The target, a ferritin/DPS domain-containing protein from Candidatus Paracaedibacteraceae: MIIDIGIDKKGRKVVVDAALRVLADTFILSLKTRNYHWNITGIHFKYLHEFFQEIYESLDAAGDEIAERIRALGFYCPASYTEFMAISAIKEEKGSLESMDMVRRLVLDIELLIRRTNEVKTVALSVDDDATADLMIGRLQELGKFAWMLRSHLE

The starting design, a minibinder of 91 residues: QQDEDEEDDDDDLAEILLMFIFRLSDDADREEMKEIRRILKRLIEEAKEDDDDDDAAEILKIMLKVLEALIGALGPKDDDDDDEDDDDDDQ

Computed backbone of the complex, before any changes:
């Protein structure tokens, strides 16, 4: 049965290709934020331990929404870390870090994700995919709040 | 009944070009993106004169729309870009 939602297959594919990059970023960053949640130490432990959990839970929920939007557009959604690492701009975290370095790196990664999420919004609007653009706008609002709150720890 | 279409070779090339456009956008390579824009505009004009390339013209037009939107999203970095010819006579 052919999908007939007012966006032709070529336009839907372009949006999917853009969205897959943000999907990959989201899954990689979720694990990176869990790394920080597990390994945080120091005077800010309780607050940052809980705040990092809030962030990766938001990223996990977003991953599901983005993947399901890709499926609604009619395309297979990859679900392997090998495929995600091939297209993500987020670098995995290895080794141990001081608590404020975790915060700094997370701010930079979230801002990178914000820029790439804006890219998907722009692509979606260019082919009249308002539903994908609206999803991206919601992600931008939540990511922007996290970036502000994290950056406030750095003064 | 039959499985997928066989226009995949042209779709593969379009996919490669699209991924290249996204990479240029990630790197904010504005001048290269403007070059690709010029190339896409020329290819679209050539496809208008070729009656059998409607499918190719459609993907090229979508790619041009996407590229123009991505260039616009980078913002105006430098003044007086030559892409706008509306200011060379009025001073």
């Amino acid at each position: 049965m052919i999908i007939d939602i007012g966006i032709d297959k070529k336009g839907r594919k372009v949006v999917v290709d853009a969205a897959l990059r943000v999907l990959a970023d989201t899954f990689i960053l979720s694990l990176k934020t869990r790394n920080y949640h597990w390994n945080i130490t120091g005077i800010h432990f309780k607050y940052l331990h809980e705040f990092f959990q809030e962030i990766y839970e938001s990223l996990d929920a977003a991953g599901d929404e983005i993947a399901e939007r890709i499926r609604a557009l009619g395309f297979y959604c990859p679900a392997s870390y090998t495929e995600f690492m091939a297209i993500s701009a987020i670098k995995e975290e290895k080794g141990s870090l001081e608590s404020m370095d975790m915060v700094r790196r997370l701010v930079l990664d979230i801002e990178l994700l914000i820029r790439r999420t804006n890219e998907v919004k722009t692509v979606a609007l260019s082919v009249d995919d308002d539903a994908t653009a609206d999803l991206m706008i919601g992600r931008l609002q939540e990511l922007g709040k996290f970036a502000w709150m994290l950056r406030s720890h750095l003064e | 009944q039959q499985d997928e279409d066989e226009e995949d070779d042209d779709d593969d090339l379009a996919e490669i070009l699209l991924m290249f456009i996204f990479r240029l956008s990630d790197d904010a390579d504005r001048e290269e993106m403007k070059e690709i824009r010029r190339i896409l505009k020329r290819l679209i004009e050539e496809a208008k004169e070729d009656d059998d390339d409607d499918d190719a013209a459609e993907i090229l037009k979508i790619m041009l729309k996407v590229l123009e939107a991505l260039i616009g999203a980078l913002g105006p970095k430098d003044d007086d870009d030559d892409d706008e010819d509306d200011d060379d006579d009025d001073q």

The site lay mainly on two helical stretches of the target. One carried Lys9, Lys10, Lys13, Val14, Asp17, Ala18 and Arg21, and the other Arg116, Asn118, Glu119, Thr122, Val123 and Ser126, so small nonpolar patches sat among charged side chains. All structures and outcomes here came from a structural model and remain untested predictions.

The binder faced this surface with its first and third helices. On the first, Leu18, Met19 and Phe22 gathered around the target's Asp17, Ser25 hydrogen-bonded to the target's Glu119, and Asp26 formed salt bridges with the target's Arg21 and Arg116. On the third, Ile59 and Ile62 lay against the target's Lys10, while Val66 and Leu70 met its Val123. Each trial applied its swaps to the running best, initially the starting design.

The first trial changed Phe22 to Gln, Ile59 to Ala and Leu70 to Ile, and was expected to hurt badly. Phe22 had covered the target's Asp17, Ala18 and Arg21, and Leu70 its Glu119, Thr122 and Val123. The variant could not be placed reliably, leaving no new contacts to read. A polar amide at 22, a shorter side chain at 59 and earlier branching at 70 could each have disturbed the packing.

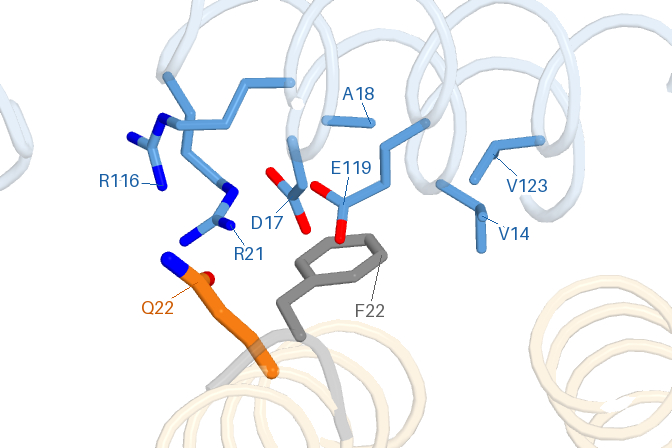
Phe22 to Gln, laid onto the earlier pose near the target's Asp17, Ala18 and Arg21, with the old side chain gray, the new one orange and target residues blue. In every panel, a dashed line is a polar contact in that particular model; the text follows the consensus of the predictions, so the two can differ.

Next came Phe22 to Leu and Ala73 to Met, a pair that scored far above the starting design and became the running best. Leu22 kept the contacts with the target's Ala18 and Arg21 but let go of Asp17. On the third helix, Ala73 had only grazed the target's Thr122, whereas Met73 spread across Asn118, Glu119 and Thr122. The binder's Asp26 also gained a backbone hydrogen bond to the target's Glu119, while its Lys65 lost one to the backbone of the target's Ser126. A better fit at 22 and wider coverage at 73 may both have contributed.

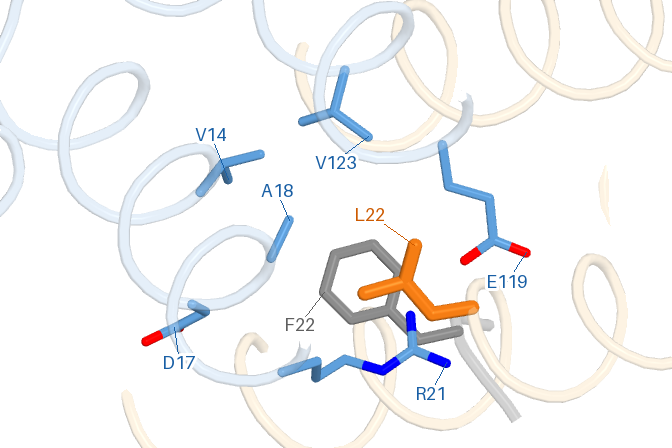
Phe22 to Leu, with the target's Asp17, Ala18, Arg21 and Glu119.

Ala14 to Met, Glu15 to Arg and Ile59 to Ala were together expected to enhance affinity, and all were carried forward. Met14 reached the target's Lys10, which the alanine had not, while Ala59 largely withdrew from it. Lysine has a long hydrocarbon stem that makes a good partner for methionine. Arg15 gave up the glutamate's salt bridge with the target's Lys13 and put a like charge near it, but it also replaced a repulsion from the target's Asp17 with packing. The shares could not be separated, although Ala59 was evidently tolerable in this setting.

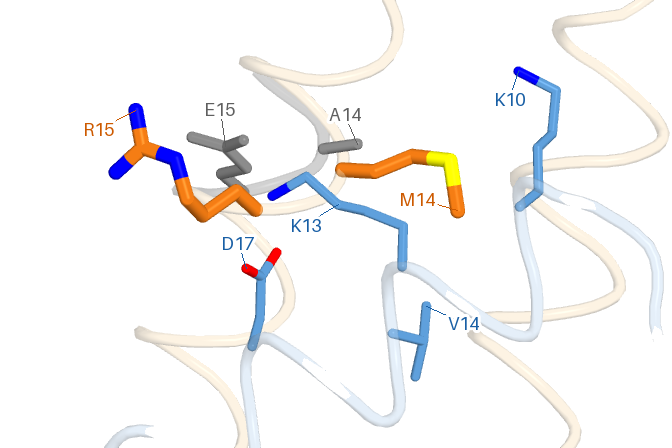
Glu15 to Arg and Ala14 to Met, with the target's Lys10, Lys13, Val14 and Asp17.

With Leu18 to Ser and Leu22 to Ile, the design was expected to be a much weaker binder. Ser18 hydrogen-bonded to the target's Lys13 and Asp17 but lost the leucine's packing on Val14 and Asp17. Ile22 made no lasting contact, where leucine had by then been touching the target's Ala18, Arg21 and Glu119. The binder's Arg15 and Met19 also left the target's Asp17, as its Met14 and Leu17 picked up contacts with the target's lysines. Exposed hydrogen bonds compete with water, and these probably repaid little of the lost packing.

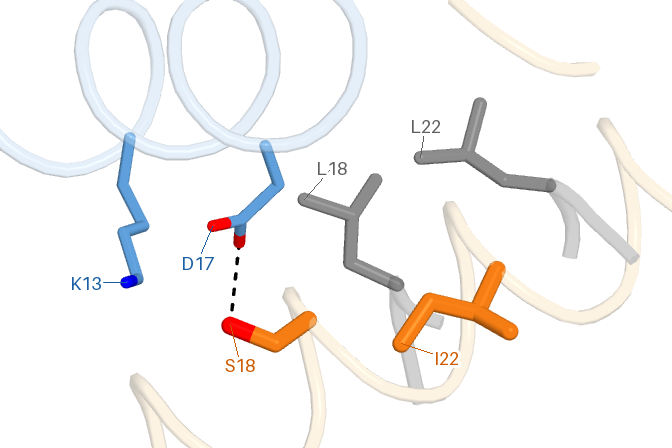
Leu18 to Ser and Leu22 to Ile, with the old binder laid onto the new pose beside the target's Lys13 and Asp17.

The following trial, Met14 to Phe with Asp55 to Trp, scored below the running best. Phe14 lay on the target's Val14 instead of Lys10, and Trp55 rested against Lys10 as the aspartate had. The binder's Met19 lost touch with the target's Arg21. The rings may have fitted less easily, or the negative charge beside the lysine may have been missed.

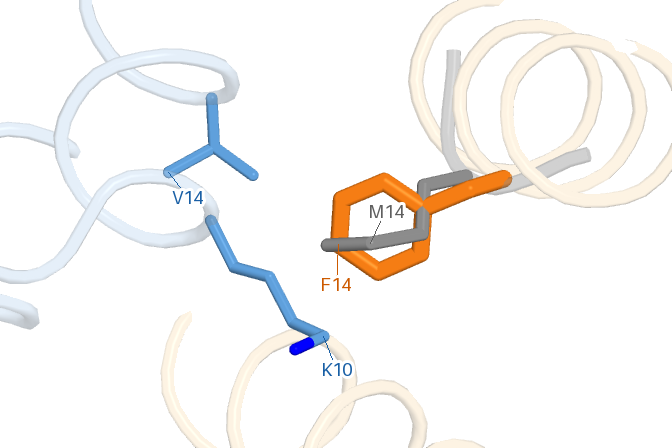
Met14 to Phe, with the target's Lys10 and Val14.

Glu7 to Asp with Leu70 to Gly was predicted to be very harmful, and the model found no convincing arrangement of the complex. Glu7 had no regular partner on the target at this stage, so suspicion fell on position 70. Glycine removed the side chain that covered the target's Glu119, Thr122 and Val123, and it also tends to loosen helices.

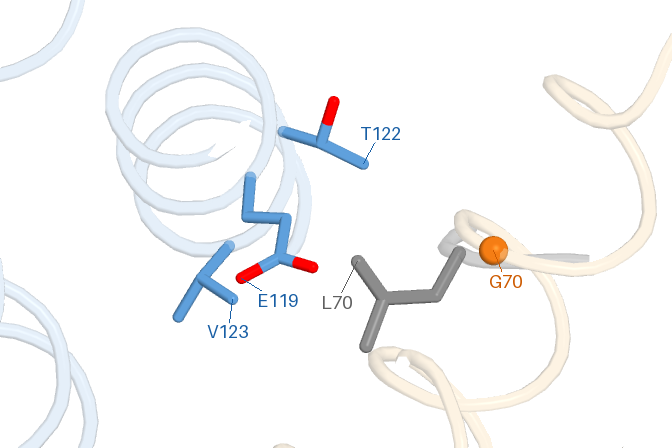
Leu70 to Gly, laid onto the earlier pose by the target's Glu119, Thr122 and Val123.

Asp11 to Asn, Ala59 to Leu and Leu70 to Pro were expected to reduce affinity sharply. Again the binding mode was uncertain. The binder's Asp11 and Ala59 had merely brushed the target's Lys10, making Pro70 the likeliest cause. Proline lacks the backbone NH needed within a helix and could hardly have copied leucine's reach toward the target's Val123.

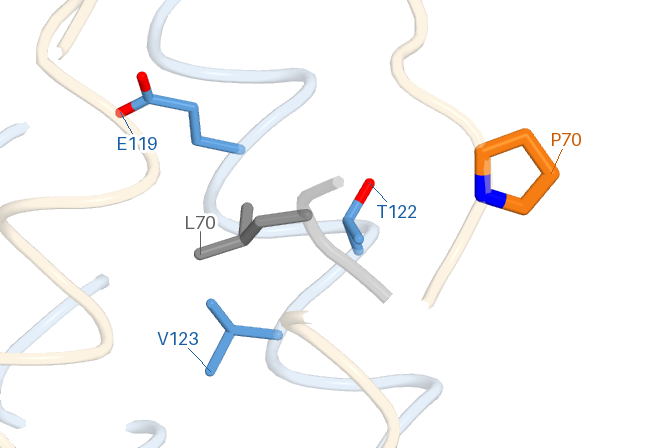
Leu70 to Pro, laid onto the earlier pose by the target's Glu119, Thr122 and Val123.

Changing Gln2 to Thr and Arg15 to Gln was predicted to be harmless, without displacing the running best. Neither residue at position 2 engaged the target. Gln15 still lay against the target's Asp17 and removed the like charge near Lys13. This suggested that position 15 did not need to be positive.

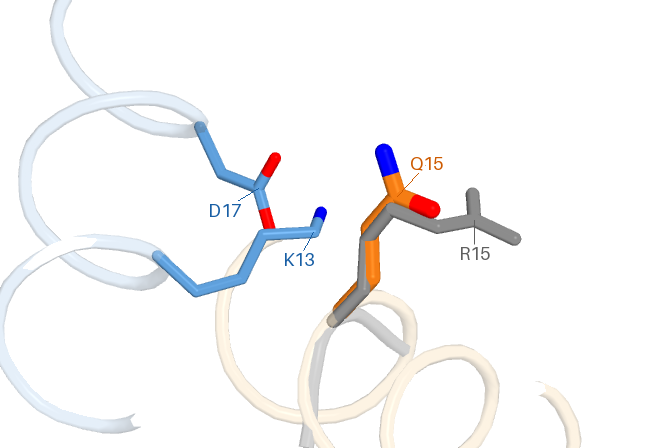
Arg15 to Gln, with the target's Lys13 and Asp17.

Glu7 to Asp, this time with Leu22 to Phe, was expected to give a weaker binder. Position 7 stayed clear of the target. Phe22 kept the target's Ala18 and Arg21 but touched Val123 in place of Glu119. The binder's Met19 lost the target's Arg21, while its Ile62 gained the target's Gly11 and Val14. The larger ring probably altered how the helices sat, consistent with leucine having helped in the second trial. Since the complex held together with Asp7, Gly70 also looked more responsible for its own trial's outcome.

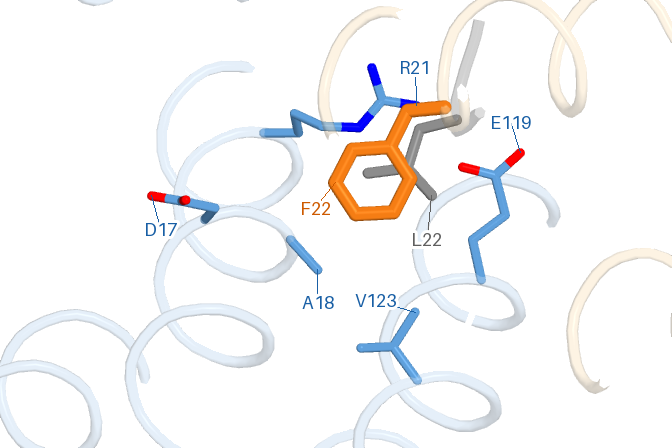
Leu22 to Phe, with the target's Ala18, Arg21, Glu119 and Val123.

Asp11 to Leu and Leu18 to Thr were expected to help, and this variant took over as the running best. Where Asp11 had only skimmed the target's Lys10, Leu11 nestled against Lys9, Lys10 and Lys13, presumably along their stems. Thr18 preserved the packing on the target's Val14 and Asp17, perhaps through the methyl group that serine lacked. The binder's Met63 and Val66 now reached the target's Val14 too, possibly because threonine left more room. Neither swap was tried alone.

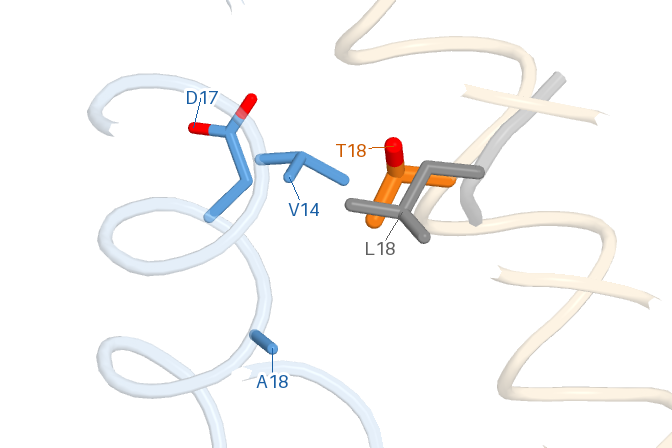
Leu18 to Thr, with the target's Val14, Asp17 and Ala18.

Lys48 to Glu and Asp79 to Glu scored level with the running best and were not kept. These positions, on the binder's second helix and in a loop, had no sustained contact with the target before or after, which probably explained why even a charge reversal passed unnoticed.

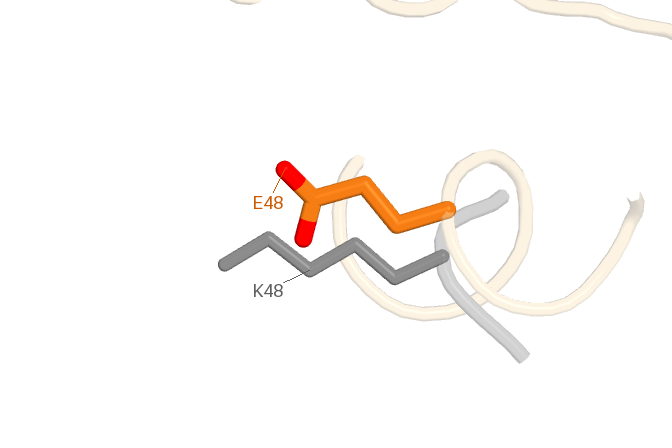
Lys48 to Glu, with no target residue near enough to draw.

Glu6 to Arg with Ala47 to Leu was predicted to make little difference, and the running best stood. Both positions, on the binder's first and second helices respectively, remained off the interface.

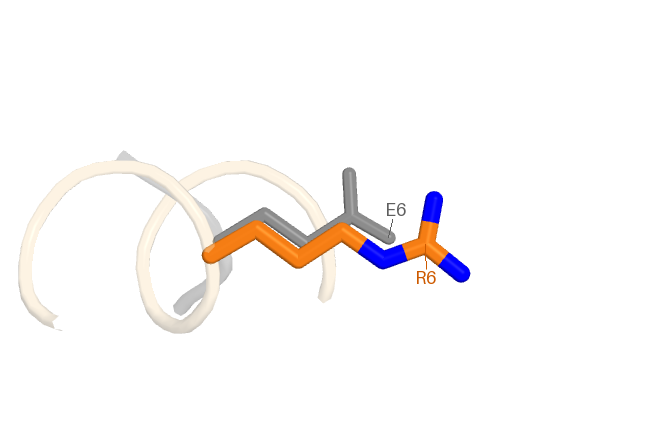
Glu6 to Arg, with no target residue within drawing range.

Leu22 to Tyr, Leu70 to Asp and Met73 to Ile together scored far below the running best, and no dependable pose emerged. All the replaced side chains had touched the target's Glu119. Asp70 would have set a negative charge beside that glutamate, Tyr22 added bulk and a hydroxyl, and Ile73 had less reach than methionine. Any of these could have contributed.

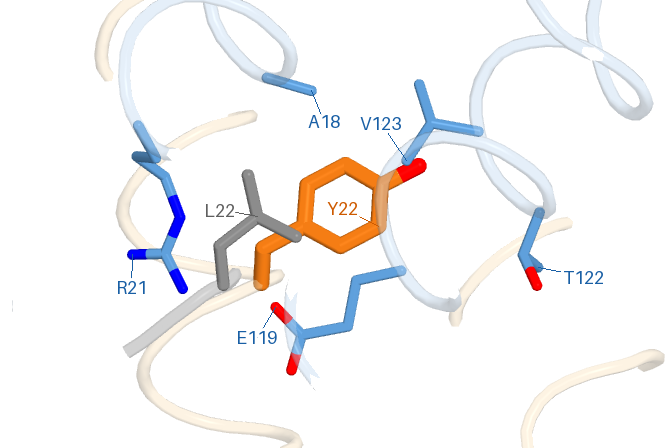
Leu22 to Tyr, laid onto the earlier pose near the target's Ala18, Arg21, Glu119 and Val123.

Glu58 to Asp and Leu67 to Asn, both on the third helix, were expected to leave affinity about unchanged and were not adopted. Asp58 came just within reach of the target's Lys10, which the glutamate had not engaged. Position 67 had no steady partner on the target in either form, so belonging to a binding helix did not by itself make a residue important.

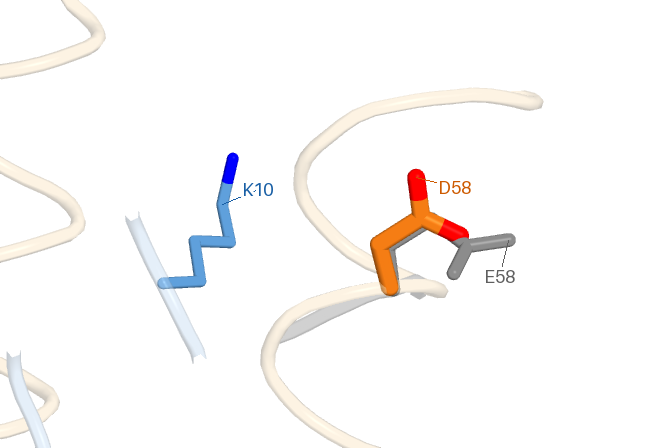
Glu58 to Asp, with the target's Lys10.

The set of Leu11 to Arg, Ile62 to Val and Leu70 to Phe was expected to hurt. Arg11 lost the leucine's hold on the target's Lys9, Lys10 and Lys13, plausibly through charge repulsion, although the binder's Asp12 and Met14 now met Lys13. Val62 added the target's Gly11 and Val14 to its contact with Lys10. Phe70 kept the same partners as leucine, yet the binder's Leu22 and Ser25 both lost the target's Glu119, and its Met19 lost the target's Asp17. The ring may have nudged the first helix aside.

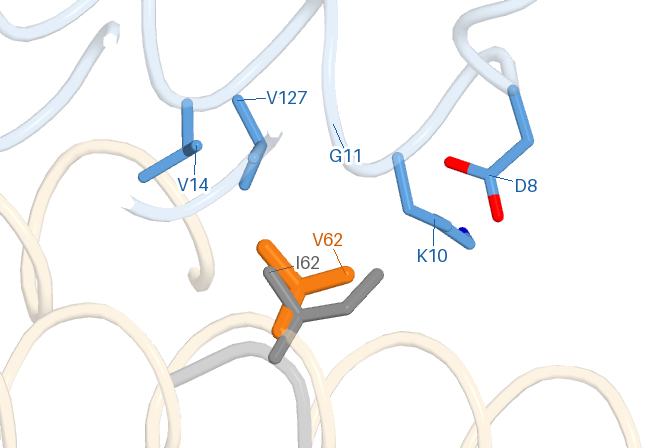
Ile62 to Val, with the target's Lys10, Gly11 and Val14.

When Ile62 to Val was paired with Met19 to Tyr, the predicted effect was neutral, and neither swap was retained. Tyr19 kept the methionine's packing on the target's Asp17 and Arg21 and added a hydrogen bond to the Asp17 backbone. Val62 touched the target's Val14 as well as Lys10. Extra contacts thus brought no evident gain, and the previous loss more likely came from Arg11 or Phe70.

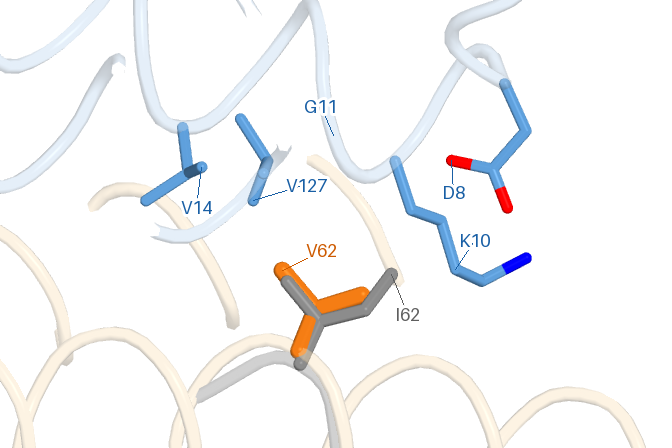
Ile62 to Val, among the target's Asp8, Lys10, Gly11, Val14 and Val127.

Leu22 to Val and Asp26 to Tyr were predicted to be severely harmful, leaving the binder without a well-defined position. Valine was probably too short to span the target's Ala18, Arg21 and Glu119 as leucine had. Tyrosine could not reproduce the aspartate's salt bridges with the target's Arg21 and Arg116, and relieving the like charge near Glu119 apparently did not compensate.

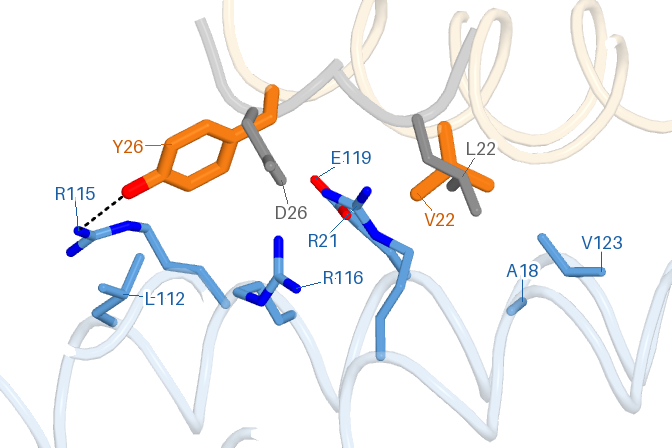
Asp26 to Tyr and Leu22 to Val, laid onto the earlier pose near the target's Ala18, Arg21, Arg116 and Glu119.

Glu7 to Phe, Met19 to Gln and Lys65 to Glu were expected to reduce affinity greatly, and the binder settled into a different pose. In the running best, Glu7 formed a salt bridge with the target's Lys9, whereas Phe7 found no stable partner. Gln19 left the target's Asp17 and Arg21 to hydrogen-bond with the backbone of Ser126. Lys65 had lightly touched that serine, but Glu65 paired with the target's Arg21, close to the like charge of Glu119. These new polar contacts belonged to a rearranged interface and apparently could not replace the old one.

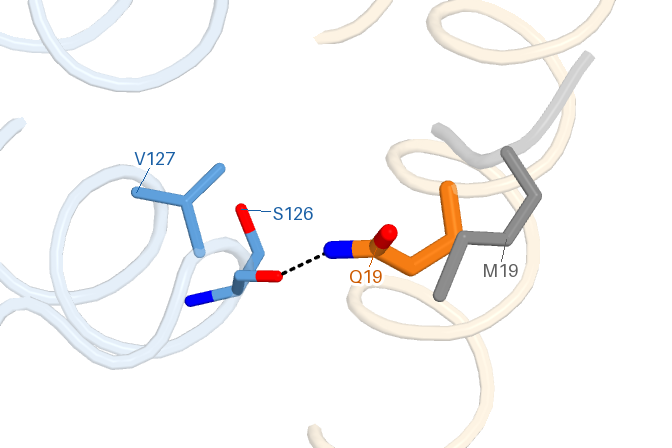
Met19 to Gln, with the old binder laid onto the new pose by the target's Ser126 and Val127.

The overall best design came from the trial of Asp11 to Leu and Leu18 to Thr. It also carried Ala14 to Met, Glu15 to Arg, Phe22 to Leu, Ile59 to Ala and Ala73 to Met. It scored far above the starting design, with a confidently predicted interface.

Its sequence: QQDEDEEDDDLDLMRILTMFILRLSDDADREEMKEIRRILKRLIEEAKEDDDDDDAAEALKIMLKVLEALIGMLGPKDDDDDDEDDDDDDQ

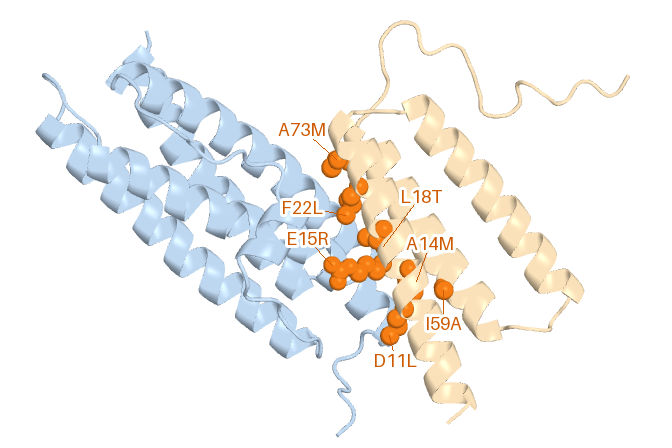
The whole final complex, with the target pale blue, the binder pale orange and side chains that differ from the start as orange spheres.

For this target, the predictions favored leucine at binder position 22, against the target's Ala18, Arg21 and Glu119, and at 70, against its Glu119, Thr122 and Val123. Every variant that replaced either leucine scored lower, though always with other swaps present. Around this core they favored a long, flexible Met73 over the target's Asn118 to Thr122, Asp26 facing its arginines, and Ser25 bonded to its Glu119. Toward the other end of the site, they favored the binder's nonpolar Leu11 and Met14 along the target's lysines, and its Thr18 at the target's Val14, supported by Met63 and Val66 from the third helix.

There was latitude for Arg or Gln at binder position 15, Met or Tyr at 19, and Ile or Val at 62, while swaps confined to positions off the interface changed little. The predictions argued against rings or early-branching side chains at 22 and 70, helix breakers or an acid at 70, a positive charge at 11, and giving up nonpolar packing for exposed polar contacts.